The target is an ASCH domain-containing protein from Eubacteriales.

Target sequence: MTEIEMWNEYNKINMNAQNYEAWSFGGNTPEMPDFLADLVLRGIKTATASAYPCYLYENAPLPALGGYNIILNTKGEAVCITETLKVYKIPFDQVSEEHAYKEGEFERTLESWRKIHAEIFTKELKCIGKEFTENMIVVCEEFKVVYPIKES

Starting minibinder: NESDEELIQRIDAAAFRFLMMMGGKDPNEKQRKAFRVVEEFRKDVDELSREELEEILRFLREVIAELEQ

The predicted pose of the binder on its target:
């Protein structure tokens, strides 16, 4: 299913939804984006975190509350649609255990979250000529899957 | 006794760790099997028996232990 096909199906359910962004997760292995997309589809991953300096470098808008995102796999196929429920900025060293659990990655603990994300952000910031610091600002986003609709 | 949901979460954690550790590496034959096991688990999670889930977790932990050496 393409992103446009999935969006059209969702619009039958929510005719007021007008815009979306389509994107895929990154990763060190080719299989990681597909794995993360499935964690989102399964409701295990309900949050993500981004380096705020990267938004500033690209002059990009922050994620919008109520925004729709179509998560793609590595073949460019649509996996699911999410709606953004919460967006906030916070220093890296103040990210909560609750956020780490919602990210759904690895053991879902704060300790594992910090280790993984310090590595990820170090690499991303290096690409824009910046250094990772524990007080750098992170953009935290919480979301839910709105398509496909899951029956209990 | 561990629920199936708790077992699945442990497999998710193991799979994530394996994928992270394999970044940028050429896999050996056992590691290529581990990639296939992760993919099949991801596609079929709701259809796997308890015994199959336990075998997947044991195998992934084995591969991870070898990578940590």
């Amino acid at each position: 299913m393409t992103e446009i096909e999935m969006w059209n199906e969702y619009n039958k359910i929510n005719m007021n939804a007008q815009n979306y962004e389509a994107w895929s997760f990154g990763g060190n292995t080719p299989e990681m984006p597909d794995f993360l997309a499935d964690l989102v589809l399964r409701g295990i991953k309900t949050a993500t975190a981004s380096a705020y300096p990267c938004y500033l470098y690209e002059n990009a808008p922050l994620p919008a509350l109520g925004g729709y995102n179509i998560i793609l796999n590595t073949k460019g196929e649509a996996v699911c649609i999410t709606e953004t429920l919460k967006v906030y900025k916070i220093p890296f060293d103040q990210v909560s255990e609750e956020h780490a659990y919602k990210e759904g990655e690895f053991e879902r603990t704060l300790e594992s979250w910090r280790k993984i994300h310090a590595e990820i952000f170090t690499k991303e910031l290096k690409c824009i000529g910046k250094e990772f610091t524990e007080n750098m600002i992170v953009v935290c986003e919480e979301f839910k899957v709105v398509y496909p609709i899951k029956e209990s | 006794n561990e629920s199936d949901e708790e077992l699945i979460q442990r497999i998710d954690a193991a799979a994530f760790r394996f994928l992270m550790m394999m970044g940028g590496k050429d896999p050996n034959e056992k590691q290529r099997k581990a990639f296939r096991v992760v993919e099949e688990f991801r596609k079929d999670v709701d259809e796997l028996s308890r015994e199959e889930l336990e075998e997947i977790l044991r195998f992934l932990r084995e591969v991870i232990a070898e990578l940590e050496q």

All structures and binding effects described here are computed, not measured.

The first round replaces Leu19 with Met and Met22 with Thr, both in the binder's first helix. Leu19 rests against target Glu31, Met32 and Phe35, while Met22 only grazes target Thr29. Carrying these replacements, the binder is predicted to form a much weaker interaction than the starting design, which remains the current lead. Both new residues keep the old partners, but binder Phe16 loses touch with target Ile116. Flexible Met may fill the site less snugly than branched Leu, though either replacement could be responsible.

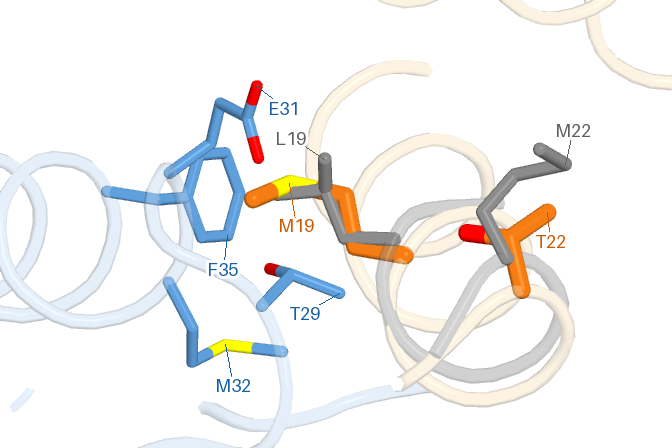
Leu19 to Met and Met22 to Thr near target Thr29, Glu31, Met32 and Phe35, with old side chains gray, new ones orange and target residues blue. Each close-up shows one of several predicted models, with close polar atoms joined by dashes; only those that persist from model to model count as bonds in the text.

Round two changes binder Phe35 to His and Val45 to Met, in the second helix. Phe35 lies against target Glu31, and Val45 skims target Arg42. Introducing the pair lowers predicted affinity. Yet His35 hydrogen bonds to Glu31, Met45 leans on Arg42, and binder Arg17 gains a salt bridge to target Glu107. These added contacts do not explain the loss.

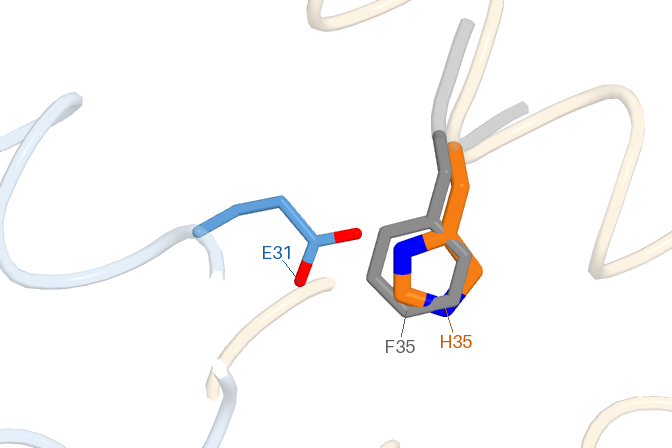
Phe35 to His, beside target Glu31.

Round three takes binder Gly24 to Asn and Arg42 to Lys. Gly24, in a loop, brushes target Asn28. Arg42, in the second helix, lies along target Asp34, Phe35 and Asp38, forming a salt bridge with the last. The computed outcome is a large loss of binding. Asn24 remains marginal, while Lys42 loses the salt bridge and the Asp34 contact. Arginine's longer reach and broad charged tip may be needed, although losing a loop glycine could also be costly.

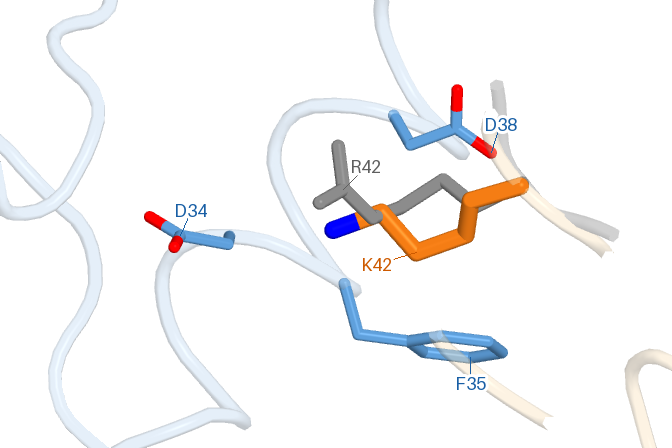
Arg42 to Lys, with target Asp34, Phe35 and Asp38.

Round four changes only binder Leu19, the neighbor of target Glu31, Met32 and Phe35, to Asp. Predicted affinity after this replacement is sharply reduced. The binder can no longer be placed reliably on the target. A carboxylate is probably ill suited to lying against nonpolar side chains and beside another acid.

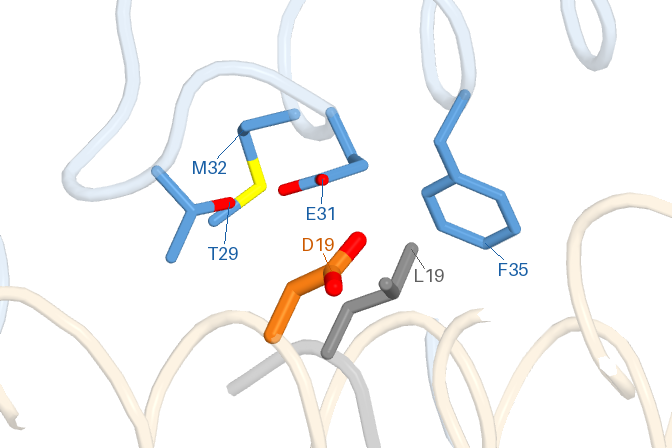
Leu19 to Asp, with target Thr29, Glu31, Met32 and Phe35.

In round five, binder Asp12, which forms a salt bridge from the first helix to target Arg42, becomes Glu. The modelled effect on binding, judged against the current lead, is a large reduction. No trustworthy arrangement of the complex emerges. Since the charge is preserved, the extra methylene presumably spoils the fit.

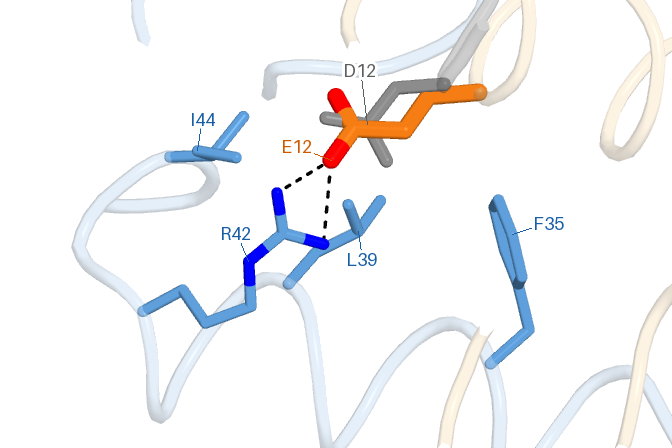
Asp12 to Glu, with target Phe35, Leu39, Arg42 and Ile44.

Round six takes binder Phe16 to Tyr. This first-helix ring sits among target Met32, Phe35, Leu36, Glu105, Phe106 and Ile116. The replacement is expected to strengthen the complex, and the variant becomes the current lead. Tyr16 keeps all those neighbors and adds a hydrogen bond to Glu105. Its hydroxyl seems to satisfy a polar group in an otherwise greasy pocket without sacrificing packing.

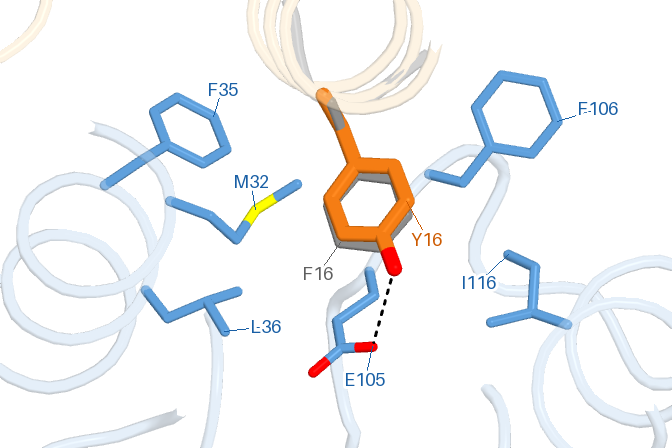
Phe16 to Tyr, among target Met32, Phe35, Leu36, Glu105, Phe106 and Ile116.

Round seven changes binder Asp12, the partner of target Arg42, to Asn. With this replacement, the binder's predicted interaction is weaker than that of the current lead. The salt bridge disappears, as do binder Tyr16's hydrogen bond, Arg17's contact with target Phe106 and Met20's backbone hydrogen bond to target Asn28. Binder Gln9 finds the target backbone at Gly104 and Phe106, apparently without compensating. Taken with the Glu result, this suggests that position 12 needs both negative charge and short reach.

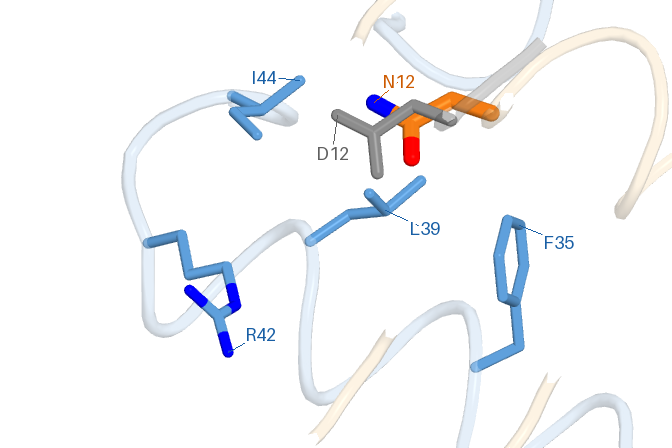
Asp12 to Asn, with target Phe35, Leu39, Arg42 and Ile44.

Round eight pairs binder Gln9 to Arg with Tyr16 to Phe. Gln9, in the first helix, lightly touches target Tyr101 and Arg108, while Tyr16 fills the pocket and bonds to target Glu105. Introducing both lowers the binder's computed affinity. Phe16 cannot make that hydrogen bond, and Arg9, though it meets target Ile44, brings positive charge near target Arg42 and Arg108. Both effects plausibly contribute.

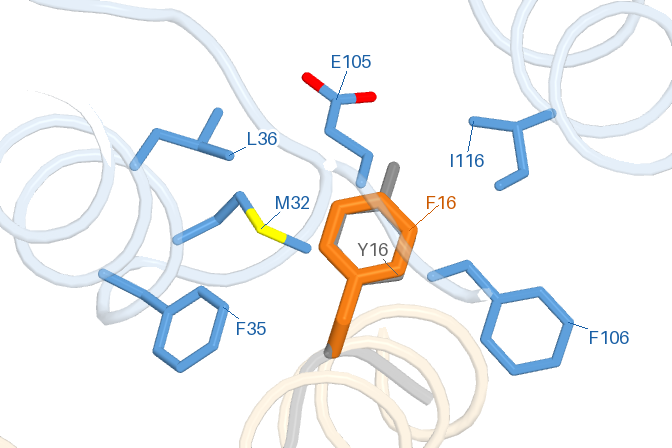
Tyr16 to Phe, among target Met32, Phe35, Leu36, Glu105, Phe106 and Ile116.

Round nine changes binder Ala13 to Ile and Leu19 to Arg. Ala13, also in the first helix, sits against target Phe106, and Leu19 against target Glu31, Met32 and Phe35. The predicted outcome is a severe loss of binding. The binder's position becomes uncertain, so the causes are conjectural: Ile may crowd Phe106, and Arg may bring charge onto a largely nonpolar patch.

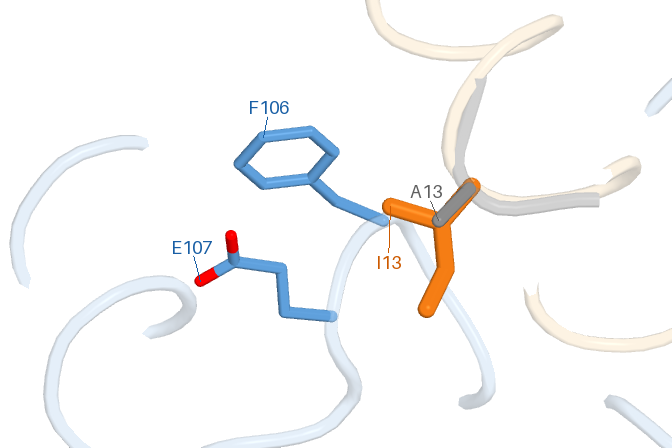
Ala13 to Ile near target Phe106 and Glu107, with the variant laid onto the earlier design's pose.

Round ten takes binder Ile8 to Leu and Val38 to Thr. Ile8, in the first helix, grazes target Arg42, while Val38, in the second, presses against target Phe35. Modelled affinity after these replacements is reduced. Leu8 makes no lasting contact, and Thr38 only brushes the ring. Thr resembles Val in shape, so trading a methyl for a hydroxyl may weaken a hydrophobic contact, though its share of the loss is unknown.

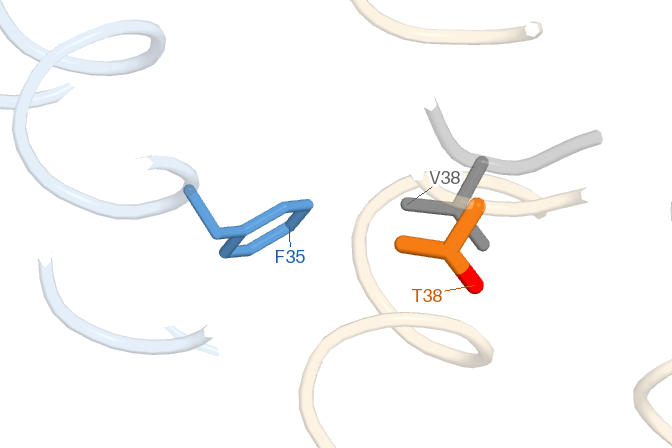
Val38 to Thr, beside target Phe35.

Round eleven changes binder Met20 to Phe and Asn28 to Thr. Met20, in the first helix, touches target Met32 and hydrogen bonds through the backbone to target Asn28. The binder's own Asn28, in a loop, has no stable partner. The predicted effect on binding is an improvement, and both replacements enter the current lead. Phe20 keeps the old contacts, settles against target Asn28 and reaches target Ile116, Glu119 and Ile120, while Thr28 stays clear of the target. The ring's wider coverage is a likely explanation, but a contribution from Thr28 cannot be excluded.

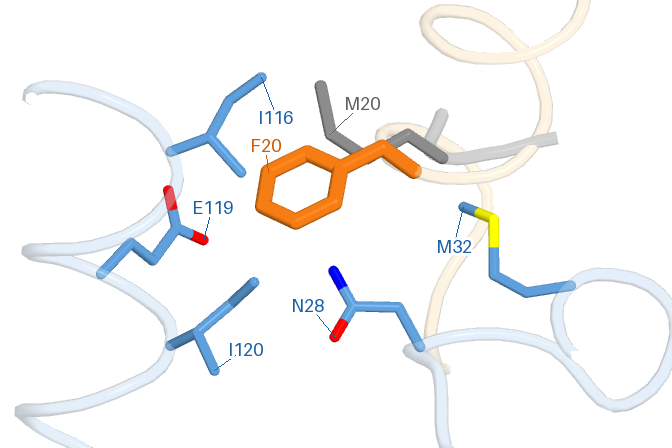
Met20 to Phe, with target Asn28, Met32, Ile116, Glu119 and Ile120.

In round twelve, binder Ala15, which faces target Phe35 from the first helix, becomes Glu. This replacement is expected to weaken the complex greatly. Glu15 still meets the ring, but binder Val38 loses it, and binder Arg42 parts from target Asp34. The larger, charged side chain probably disturbs the close fit of the second helix.

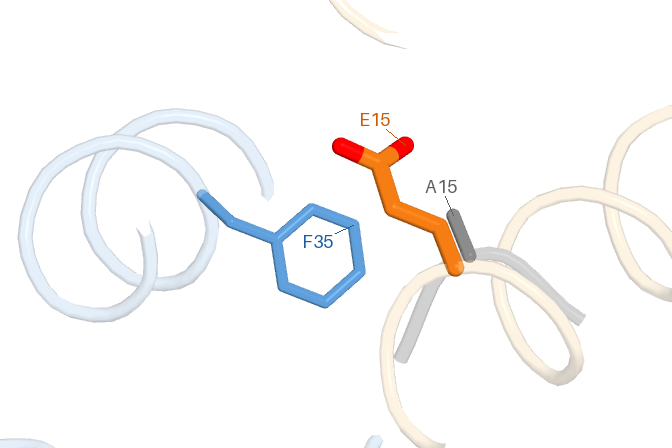
Ala15 to Glu, beside target Phe35.

Round thirteen takes binder Gln9 to Ile and Phe35 to Tyr. Gln9 skims target Arg108, and Phe35 lies against target Glu31. Carrying these replacements, the binder is computed to interact more weakly than the current lead. Ile9 has no consistent partner, Tyr35 meets Glu31 without gaining a hydrogen bond, and binder Phe20 loses its backbone bond to target Asn28. The contacts leave the cause unclear.

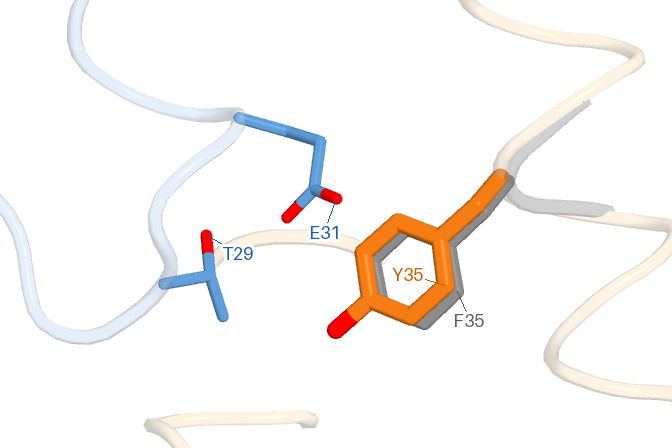
Phe35 to Tyr, near target Thr29 and Glu31.

Round fourteen changes binder Tyr16, seated in the pocket and bonded to target Glu105, to Phe on its own. Introducing this replacement lowers predicted affinity steeply. The hydrogen bond and the contact with target Ile116 vanish, and binder Asp12 slips from target Leu39. Binder Arg17 gains a salt bridge to target Glu107 and Phe20 reaches target Phe106, evidently too little to compensate. The hydroxyl appears to help hold the helix in position.

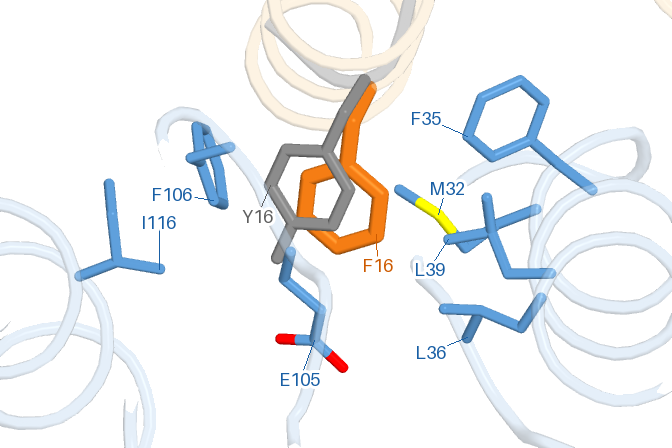
Tyr16 to Phe, with target Met32, Phe35, Leu36, Leu39, Glu105, Phe106 and Ile116.

Round fifteen takes binder Phe20, which spans target Asn28, Met32, Ile116, Glu119 and Ile120, to Val. The modelled outcome is a large loss of binding. Val20 retains only a faint contact with Met32. Being hydrophobic is apparently not enough, since Val is too short to cover this surface.

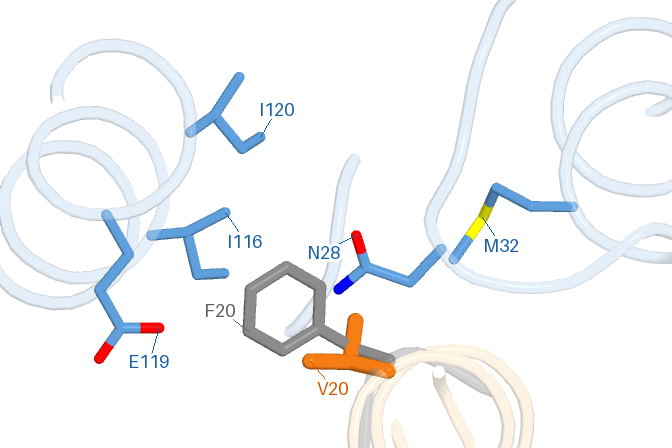
Phe20 to Val, with target Asn28, Met32, Ile116, Glu119 and Ile120.

Round sixteen combines binder Arg17 to Lys, Phe41 to Tyr and Val45 to Ile. Arg17 lies against target Phe106 from the first helix, while the other two graze target Arg42 from the second. Predicted affinity after these replacements is improved, and all three are carried forward. The new residues keep the same partners, and binder Asp12 loses its contact with target Leu39. Nothing in the contacts explains the gain or singles out one replacement.

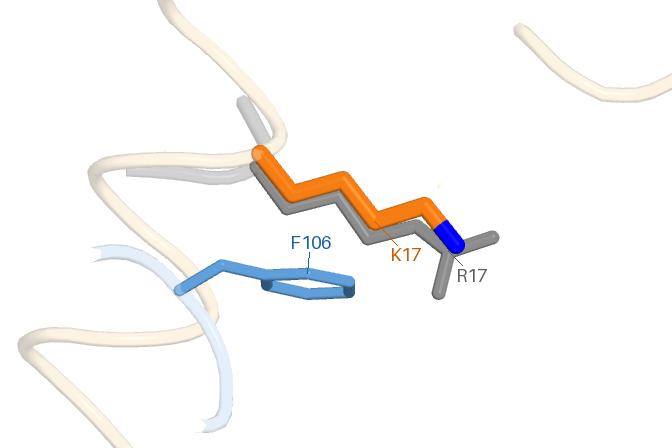
Arg17 to Lys, beside target Phe106.

This variant is the best design overall, predicted to bind far better than the start through a confidently modelled interface. It carries Tyr16, Lys17, Phe20, Thr28, Tyr41 and Ile45.

Final sequence: NESDEELIQRIDAAAYKFLFMMGGKDPTEKQRKAFRVVEEYRKDIDELSREELEEILRFLREVIAELEQ

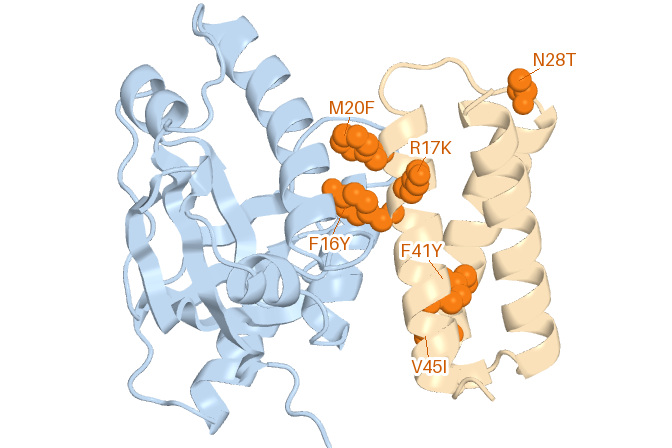
The whole final complex, with the target pale blue, the binder pale orange and side chains that differ from the start shown as orange spheres.

For this target, the predictions favor a hydrophobic helical face flanked by closely fitted salt bridges. At its center, binder position 16 wants Tyr, whose ring fills the pocket and whose hydroxyl reaches target Glu105. Position 20 favors a large ring covering target Ile116, Glu119 and Ile120. Around target Phe35, the favored binder residues are Leu19, small Ala15 and, less certainly, Val38. Ala13 and Lys17 lie against target Phe106, and binder Phe35 against target Glu31, though none was varied alone. Short, acidic Asp12 pairs with target Arg42, and binder Arg42 with target Asp38.

The predictions discourage charge at binder positions 15 and 19, a small side chain at 20, removal of the hydroxyl at 16, and lengthening or neutralizing Asp12. On weaker evidence, they also disfavor bulk at 13, positive charge at 9 and Lys at 42.